# Reshaping a minibinder against a Kp4 domain protein

The target, a killer toxin Kp4 domain-containing protein: MKFFTTISLFSLFMTSALAVASPAPSAVAVLETSPSSPLMKRETIDCKGSSLCHFLNGDHCRQAFEEGFADSVTYYSEVRRVVIQFDLFKTYCLAMFTCENPDDYAWGKTGAELKERFRNLKTVSNCEKCGTNWFWGSCRVTLNYCSGKGCGTA

The starting binder, 88 residues long: MEREEKQREFRRFRRELRRRFGPDNRILNQFMEHFEVLLFGDPDDPDEYPPLDDEDDYQDLLDLIRDFAELFGEDYEDLRRLFRRFFQ

The two are predicted to dock like this:
């Protein structure tokens, strides 16, 4: 009977070890021996967006990610946060975290890390309002204009 | 439609709307500013904020027209028909 309790604990540790062993060390080591596999860049930034980004207030875009993400929370799926820039025409700044490859969500990203990627739009590339930061794998953070249903929060 | 011709048509259209709703109509002037930027891109950052050329920008245009129709008590489909000439 004492041996069954020990086996249950090993199952839990095996699950954790599988998650850690799968994605990072072996893939990186294999890629470094291949001449056709470039090193992954730290981040790639552009300042592109909708033409209606012209009307956004950069402070509202900053508010969307600074208040929309929590530093200690880890995000494992797409997240969209908006701030309404009130006017007669409802204008919204969208702050979005997303990955094109769903497997890239598996490591999660903390709100603190995501906010730093959003801040780098301004601090690294001088994006005034809109832009995208592509980082690790297929993931990005994006600031852009959206309208009501186009925000994807409903 | 060529950019220069589109600009002439836009200015004529704006003049007609200002005649209809009043030249000092703040709501109309804001709408026309948004519509101008959608058609021609951001004059300050045209490479980063280009003119309407994808599905998301088209949806933003439709939402602006819908907001206009609601604010001015106009028929959405009639307005959408008037704007159709600018995005084909």
């Amino acid at each position: 009977m004492k041996f069954f309790t020990t086996i249950s604990l090993f199952s839990l540790f095996m699950t954790s070890a599988l998650a850690v062993a799968s994605p990072a060390p072996s893939a990186v080591a294999v890629l470094e021996t291949s001449p056709s596999s470039p090193l992954m860049k730290r981040e790639t930034i552009d300042c592109k967006g909708s033409s209606l980004c012209h009307f956004l207030n950069g402070d509202h875009c900053r508010q969307a990610f600074e208040e929309g993400f929590a530093d200690s929370v880890t995000y494992y799926s797409e997240v969209r946060r908006v701030v309404i820039q009130f006017d007669l025409f409802k204008t919204y700044c969208l702050a979005m975290f997303t990955c094109e490859n769903p497997d890239d969500y598996a490591w999660g990203k903390t709100g603190a890390e995501l906010k730093e990627r959003f801040r780098n739009l301004k601090t690294v590339s001088n994006c005034e309002k809109c832009g995208t930061n592509w980082f690790w794998g297929s993931c990005r953070v994006t600031l852009n204009y959206c309208s009501g249903k186009g925000c994807g929060t409903a | 439609m060529e950019r220069e011709e589109k600009q002439r048509e836009f200015r004529r259209f704006r003049r007609e709307l200002r005649r209809r709703f009043g030249p000092d109509n703040r709501i109309l002037n804001q709408f026309m500013e948004h519509f101008e930027v959608l058609l021609f891109g951001d004059p300050d950052d045209p490479d980063e904020y280009p003119p309407l050329d994808d599905e998301d920008d088209y949806q933003d245009l439709l939402d602006l027209i819908r907001d206009f129709a609601e604010l001015f008590g106009e028929d959405y489909e009639d307005l959408r028909r008037l704007f159709r000439r600018f995005f084909q």

The site includes a short target helix (S51 to F55), neighboring C47 to S50 and N126 to C130, a greasy loop bearing L88 and F89, and Y145 and S147. The binder meets it with helix 2, helix 3 and the loop between them.

All structures and rankings here are computed, so any change in binding is a model's prediction, not a measurement. Each mutant is compared with the parent sequence, the best design up to that point.

## Helix 2 and its neighbors

The first mutant combines F31H, V37N and P46Y, and ranks far worse. In the parent sequence, F31 rests on the target's F89, V37 lies against its S51, H54 and F55, and loop residue P46 has no steady partner. Making two hydrophobic contacts polar may hurt, as may losing a rigid proline, but the mutant has no reliable pose to examine.

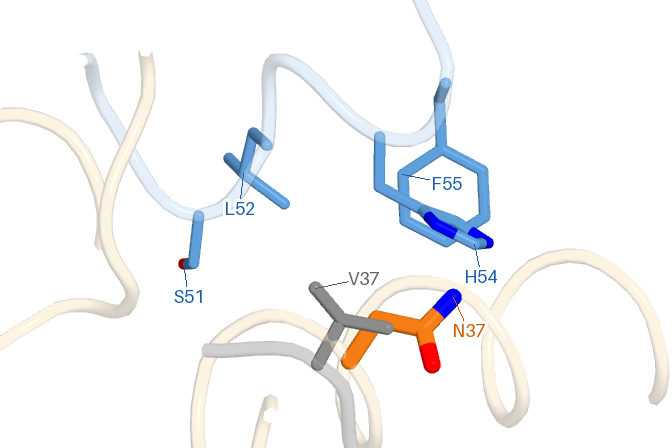
V37N laid onto the parent's pose near target S51, L52, H54 and F55, with the old side chain gray, the new one orange and target residues blue. Each close-up shows one of several predicted models, with close polar atoms joined by dashes; the description keeps to bonds found in a majority of the models.

E48R alone ranks about the same. This loop position still touches the target's C47, but trades a backbone hydrogen bond with target G49 for a bond to the backbone of target N126. The binder shifts, moving its H34 off the target's L52 and onto H54. Gains and losses seem to cancel, and the swap is not kept.

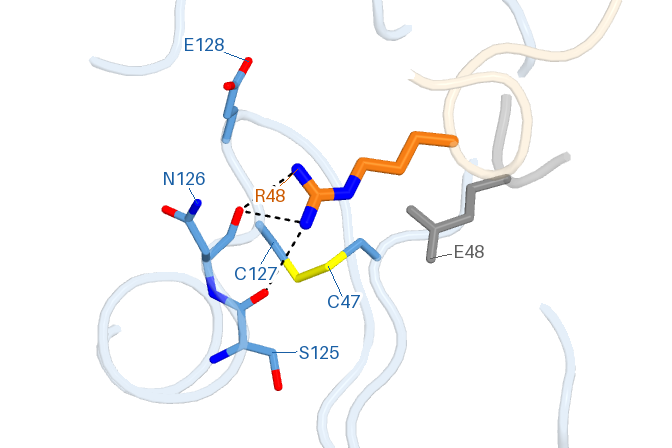
E48R near target C47 and S125 to E128, with the old binder laid onto the new pose.

With Q30R, D60E and D63E, the binder ranks worse. Q30 hydrogen-bonds to the target's D87 and touches F89, whereas arginine lies against F55 instead. On helix 3, position 60 leaves the target's Y145 and only grazes S147, while position 63 loses its hold on S147. The longer side chains may fit less well, though their effects cannot be separated.

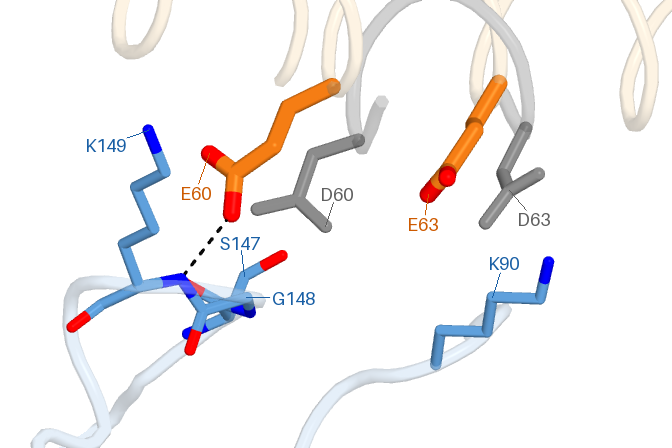
D60E and D63E near target K90, S147, G148 and K149, with the old binder laid onto the new pose.

Pairing V37D with D63E also ranks worse. Valine spans the target's S51, H54 and F55, but aspartate reaches only H54, and its backbone hydrogen bond moves there from S51. E63 just brushes target S147 and G148. The pose shifts, and binder D42 loses its bond to H54. A short, charged side chain is plausibly a poor cover for this helix.

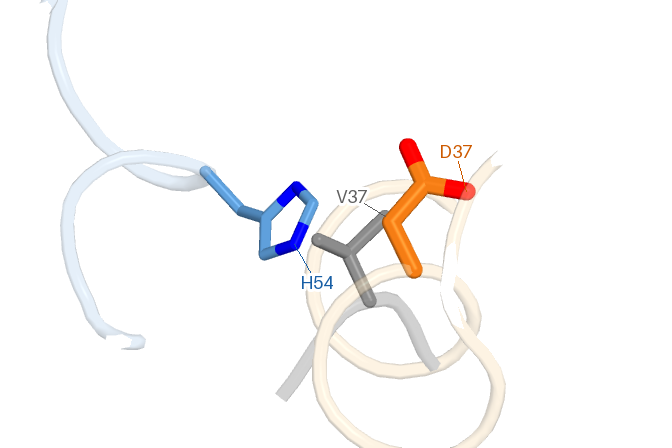
V37D beside target H54, with the old binder laid onto the new pose.

The mutant carrying H34N, L38T and E48R ranks far better and becomes the parent sequence. H34 and L38 both touch the target's L52 beforehand. Now N34 keeps only F55, while T38 sits against target S51 and hydrogen-bonds to its backbone. R48 retains glutamate's contacts with C47 and G49.

The binder also resettles: its F35 reaches target F55, its Y49 reaches H54, and its P50 makes a backbone bond to S51, which V37 releases. Since E48R alone changes little, the smaller polar residues at 34 and 38 probably enable this fit, perhaps with help from the arginine.

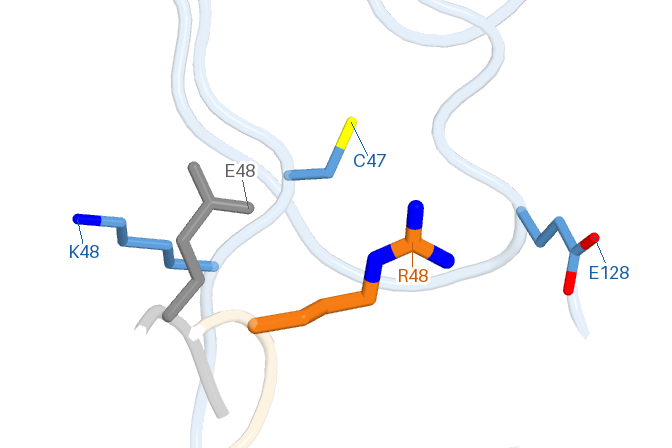
E48R near target C47, K48 and E128, with the old binder laid onto the new pose.

## The loop and the outer helices

K6W plus Y49F ranks far worse, with no dependable pose. K6, on helix 1, has no steady target contact. The binder's Y49, however, nestles among target K48, G49, C53, H54 and C130, and hydrogen-bonds to the C130 backbone. Phenylalanine keeps the ring but lacks the hydroxyl, so losing that bond is a likely cause, although the tryptophan may contribute.

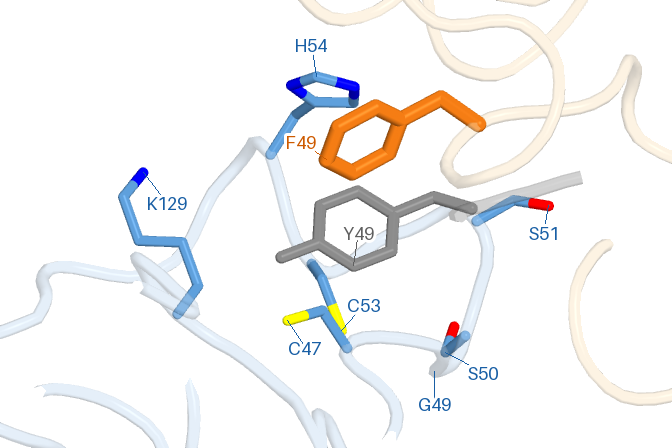
Y49F among target C47, G49, S50, S51, C53, H54 and K129.

Swapping in E2R and R85Y gives a mutant that ranks far worse and cannot be placed with confidence. These positions, on helices 1 and 4, make no lasting contact in the parent sequence, so the interface offers no explanation.

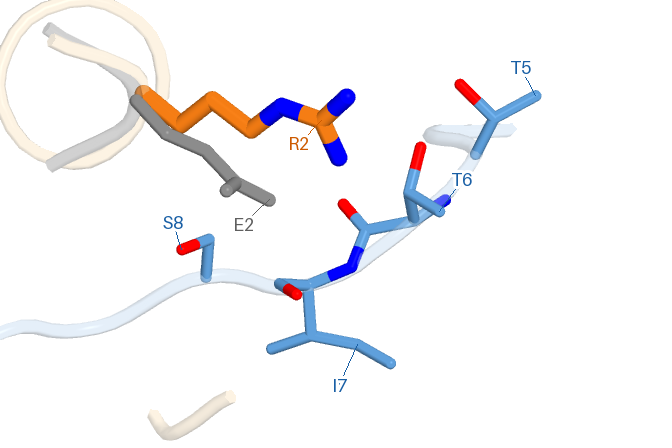
E2R laid onto the parent's pose, with target T5, T6, I7 and S8.

R48Y and P51D together rank far worse, again without a trustworthy pose. In the parent sequence, R48 touches the target's C47 and pairs backbones with G49, while the binder's P51 makes a backbone bond to the target's S51. Proline restricts backbone motion, so replacing it might loosen the loop that presents these bonds. The tyrosine's share is unknown.

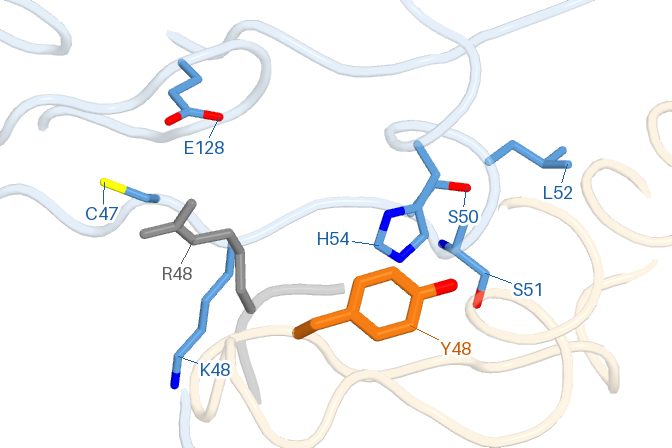
R48Y laid onto the parent's pose near target C47, K48, S50, S51, L52, H54 and E128.

## Around the target's S51 and H54

When N34A joins T38V, the design ranks far worse. Alanine still touches the target's F55. Valine, nearly threonine's shape, touches target S51, L52 and F55 but has no hydroxyl, and the bond to the S51 backbone disappears. Binder Y49 also loses target K48, and binder D67 loses its bond to the K90 backbone. This suggests that extra greasy contact cannot replace polar anchoring here, though neither swap is tested alone.

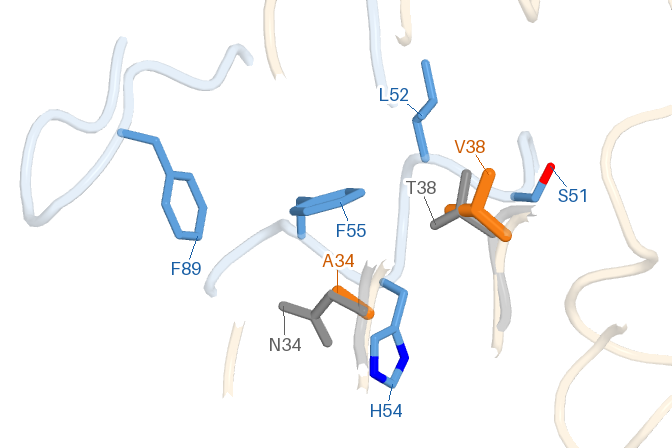
T38V and N34A with target S51, L52, H54, F55 and F89.

The E2K and D42H mutant ranks worse. Position 2 stays clear of the target, while histidine in the loop leans on the target's H54, which aspartate hardly reaches. The contacts do not explain the drop, but they show that a fuller contact need not mean a better rank.

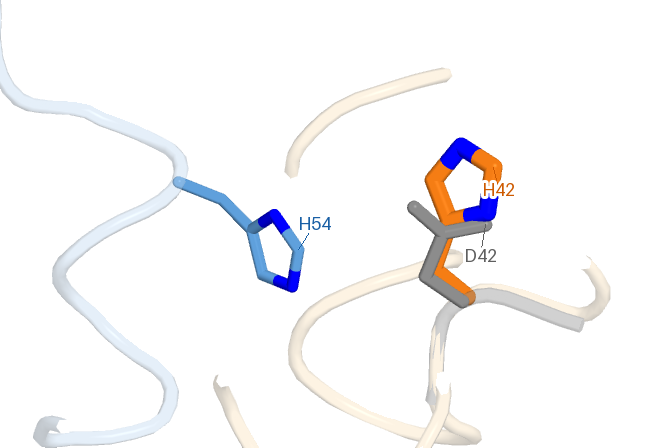
D42H beside target H54.

E9I with D63L ranks far worse, and the model finds no convincing pose. Neither acidic residue, on helix 1 or helix 3, steadily touches the target in the parent sequence. Hydrophobic replacements might disturb the binder's own surface, but the contacts give no reason.

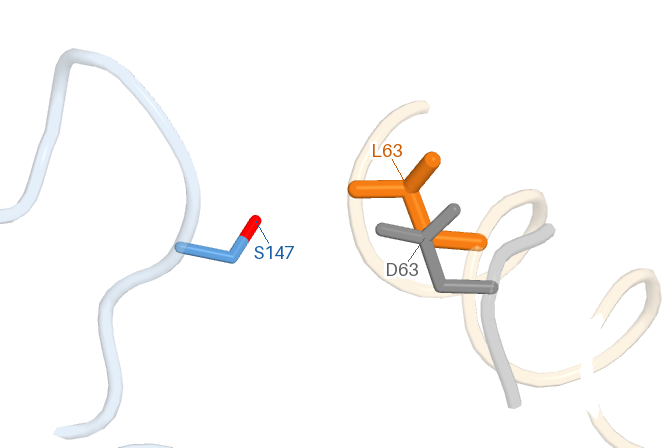
D63L near target S147.

Combining D42S and L52V leaves the rank essentially unchanged, and the parent sequence stays. Serine skims the target's H54 much as aspartate does. At binder position 52, the shorter valine stops packing against target S51 but keeps the backbone bond to it. T38 loses its own bond to S51, which cautions against crediting that bond alone for earlier outcomes.

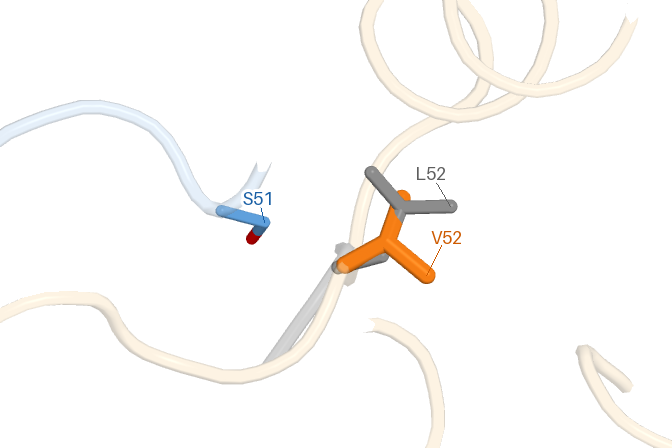
The binder's L52V swap beside target S51.

V37K and D45N rank better as a pair, and both are carried forward. Lysine lies against the target's H54, as valine does, and loop position 45 has no steady contact before or after. Unlike the short asparagine and aspartate tried at 37, lysine has a long hydrocarbon stem that can cover a ring. The pair also makes an acidic stretch less negative. Either effect could help, but the unchanged contacts do not settle it.

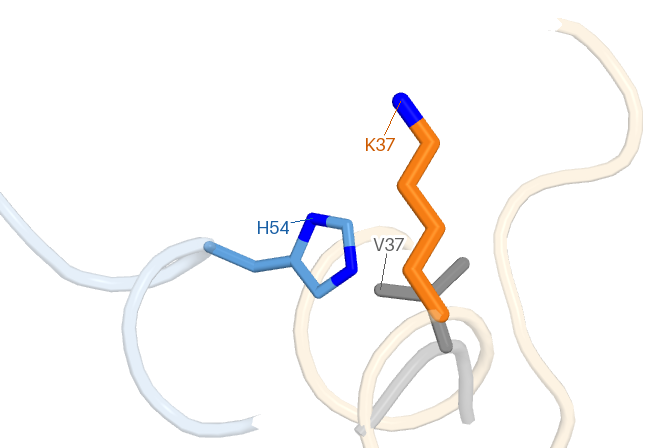
V37K beside target H54.

## The L88 and F89 patch and the wider interface

On its own, F31S ranks better and enters the parent sequence. Serine still touches the target's F89, and helix 3 gains contacts: F68 with F89, and L71 with L88. Removing a bulky ring probably lets that helix close in on the hydrophobic loop. Histidine, tried here earlier among other swaps, would have freed much less room.

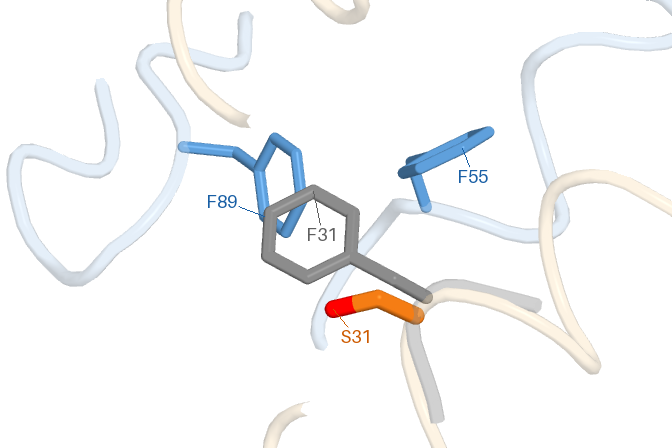
F31S near target F55 and F89.

A mutant with I27L, N34A and R48Y ranks worse and is set aside. Leucine keeps isoleucine's contact with the target's L88. Alanine touches H54 as well as F55, and binder T38 and L61 also gain F55. Tyrosine preserves the contacts with target C47 and G49 but loses the bond that R48 makes to the N126 backbone in this parent. That loss, or the missing amide at 34, may outweigh the added packing.

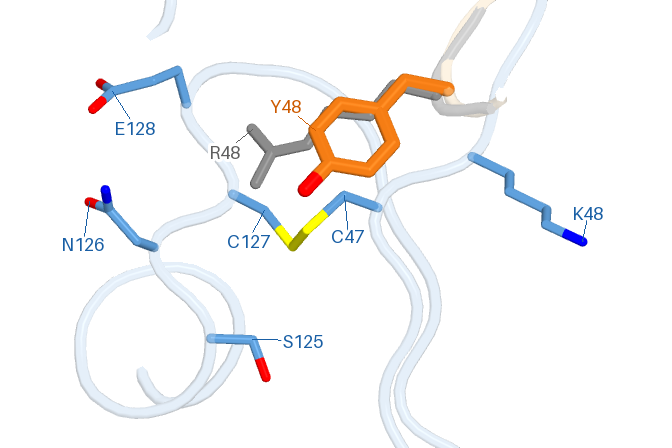
R48Y near target C47, K48 and S125 to E128.

## What the target wants

The best design carries F31S, H34N, V37K, L38T, D45N and E48R. It ranks far better than the start, with a confidently predicted interface.

Its sequence: MEREEKQREFRRFRRELRRRFGPDNRILNQSMENFEKTLFGDPDNPDRYPPLDDEDDYQDLLDLIRDFAELFGEDYEDLRRLFRRFFQ

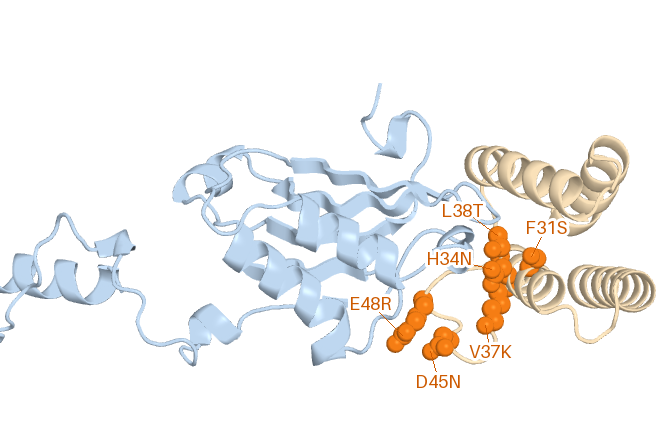
The whole final complex, with the target pale blue, the binder pale orange and side chains that differ from the start as orange spheres.

At the target's L88 and F89, the predictions favor hydrophobic cover from binder I27, L64, F68 and L71, with a small residue at 31 to leave room. Along the target's short helix, they favor a mix: small polar N34 against F55, T38 against S51, a long K37 over H54, and greasy F35, L61 and L64 on F55 and L52.

Elsewhere, the modelled interface relies on the target's exposed backbone. The binder's Y49 bonds to C130, and its R48 to G49 and N126. Binder P50 and L52 make main-chain bonds to target S51, while on helix 3, D67 bonds to the K90 backbone and D60 to S147.

The predictions argue against removing the hydroxyls at 38 and 49, placing alanine at 34, short polar residues at 37 or tyrosine at 48, and replacing the binder's P51 or D63. These warnings come from combined swaps, so each is tentative. Even positions away from the target deserve care, since mutants altered only there can rank far worse.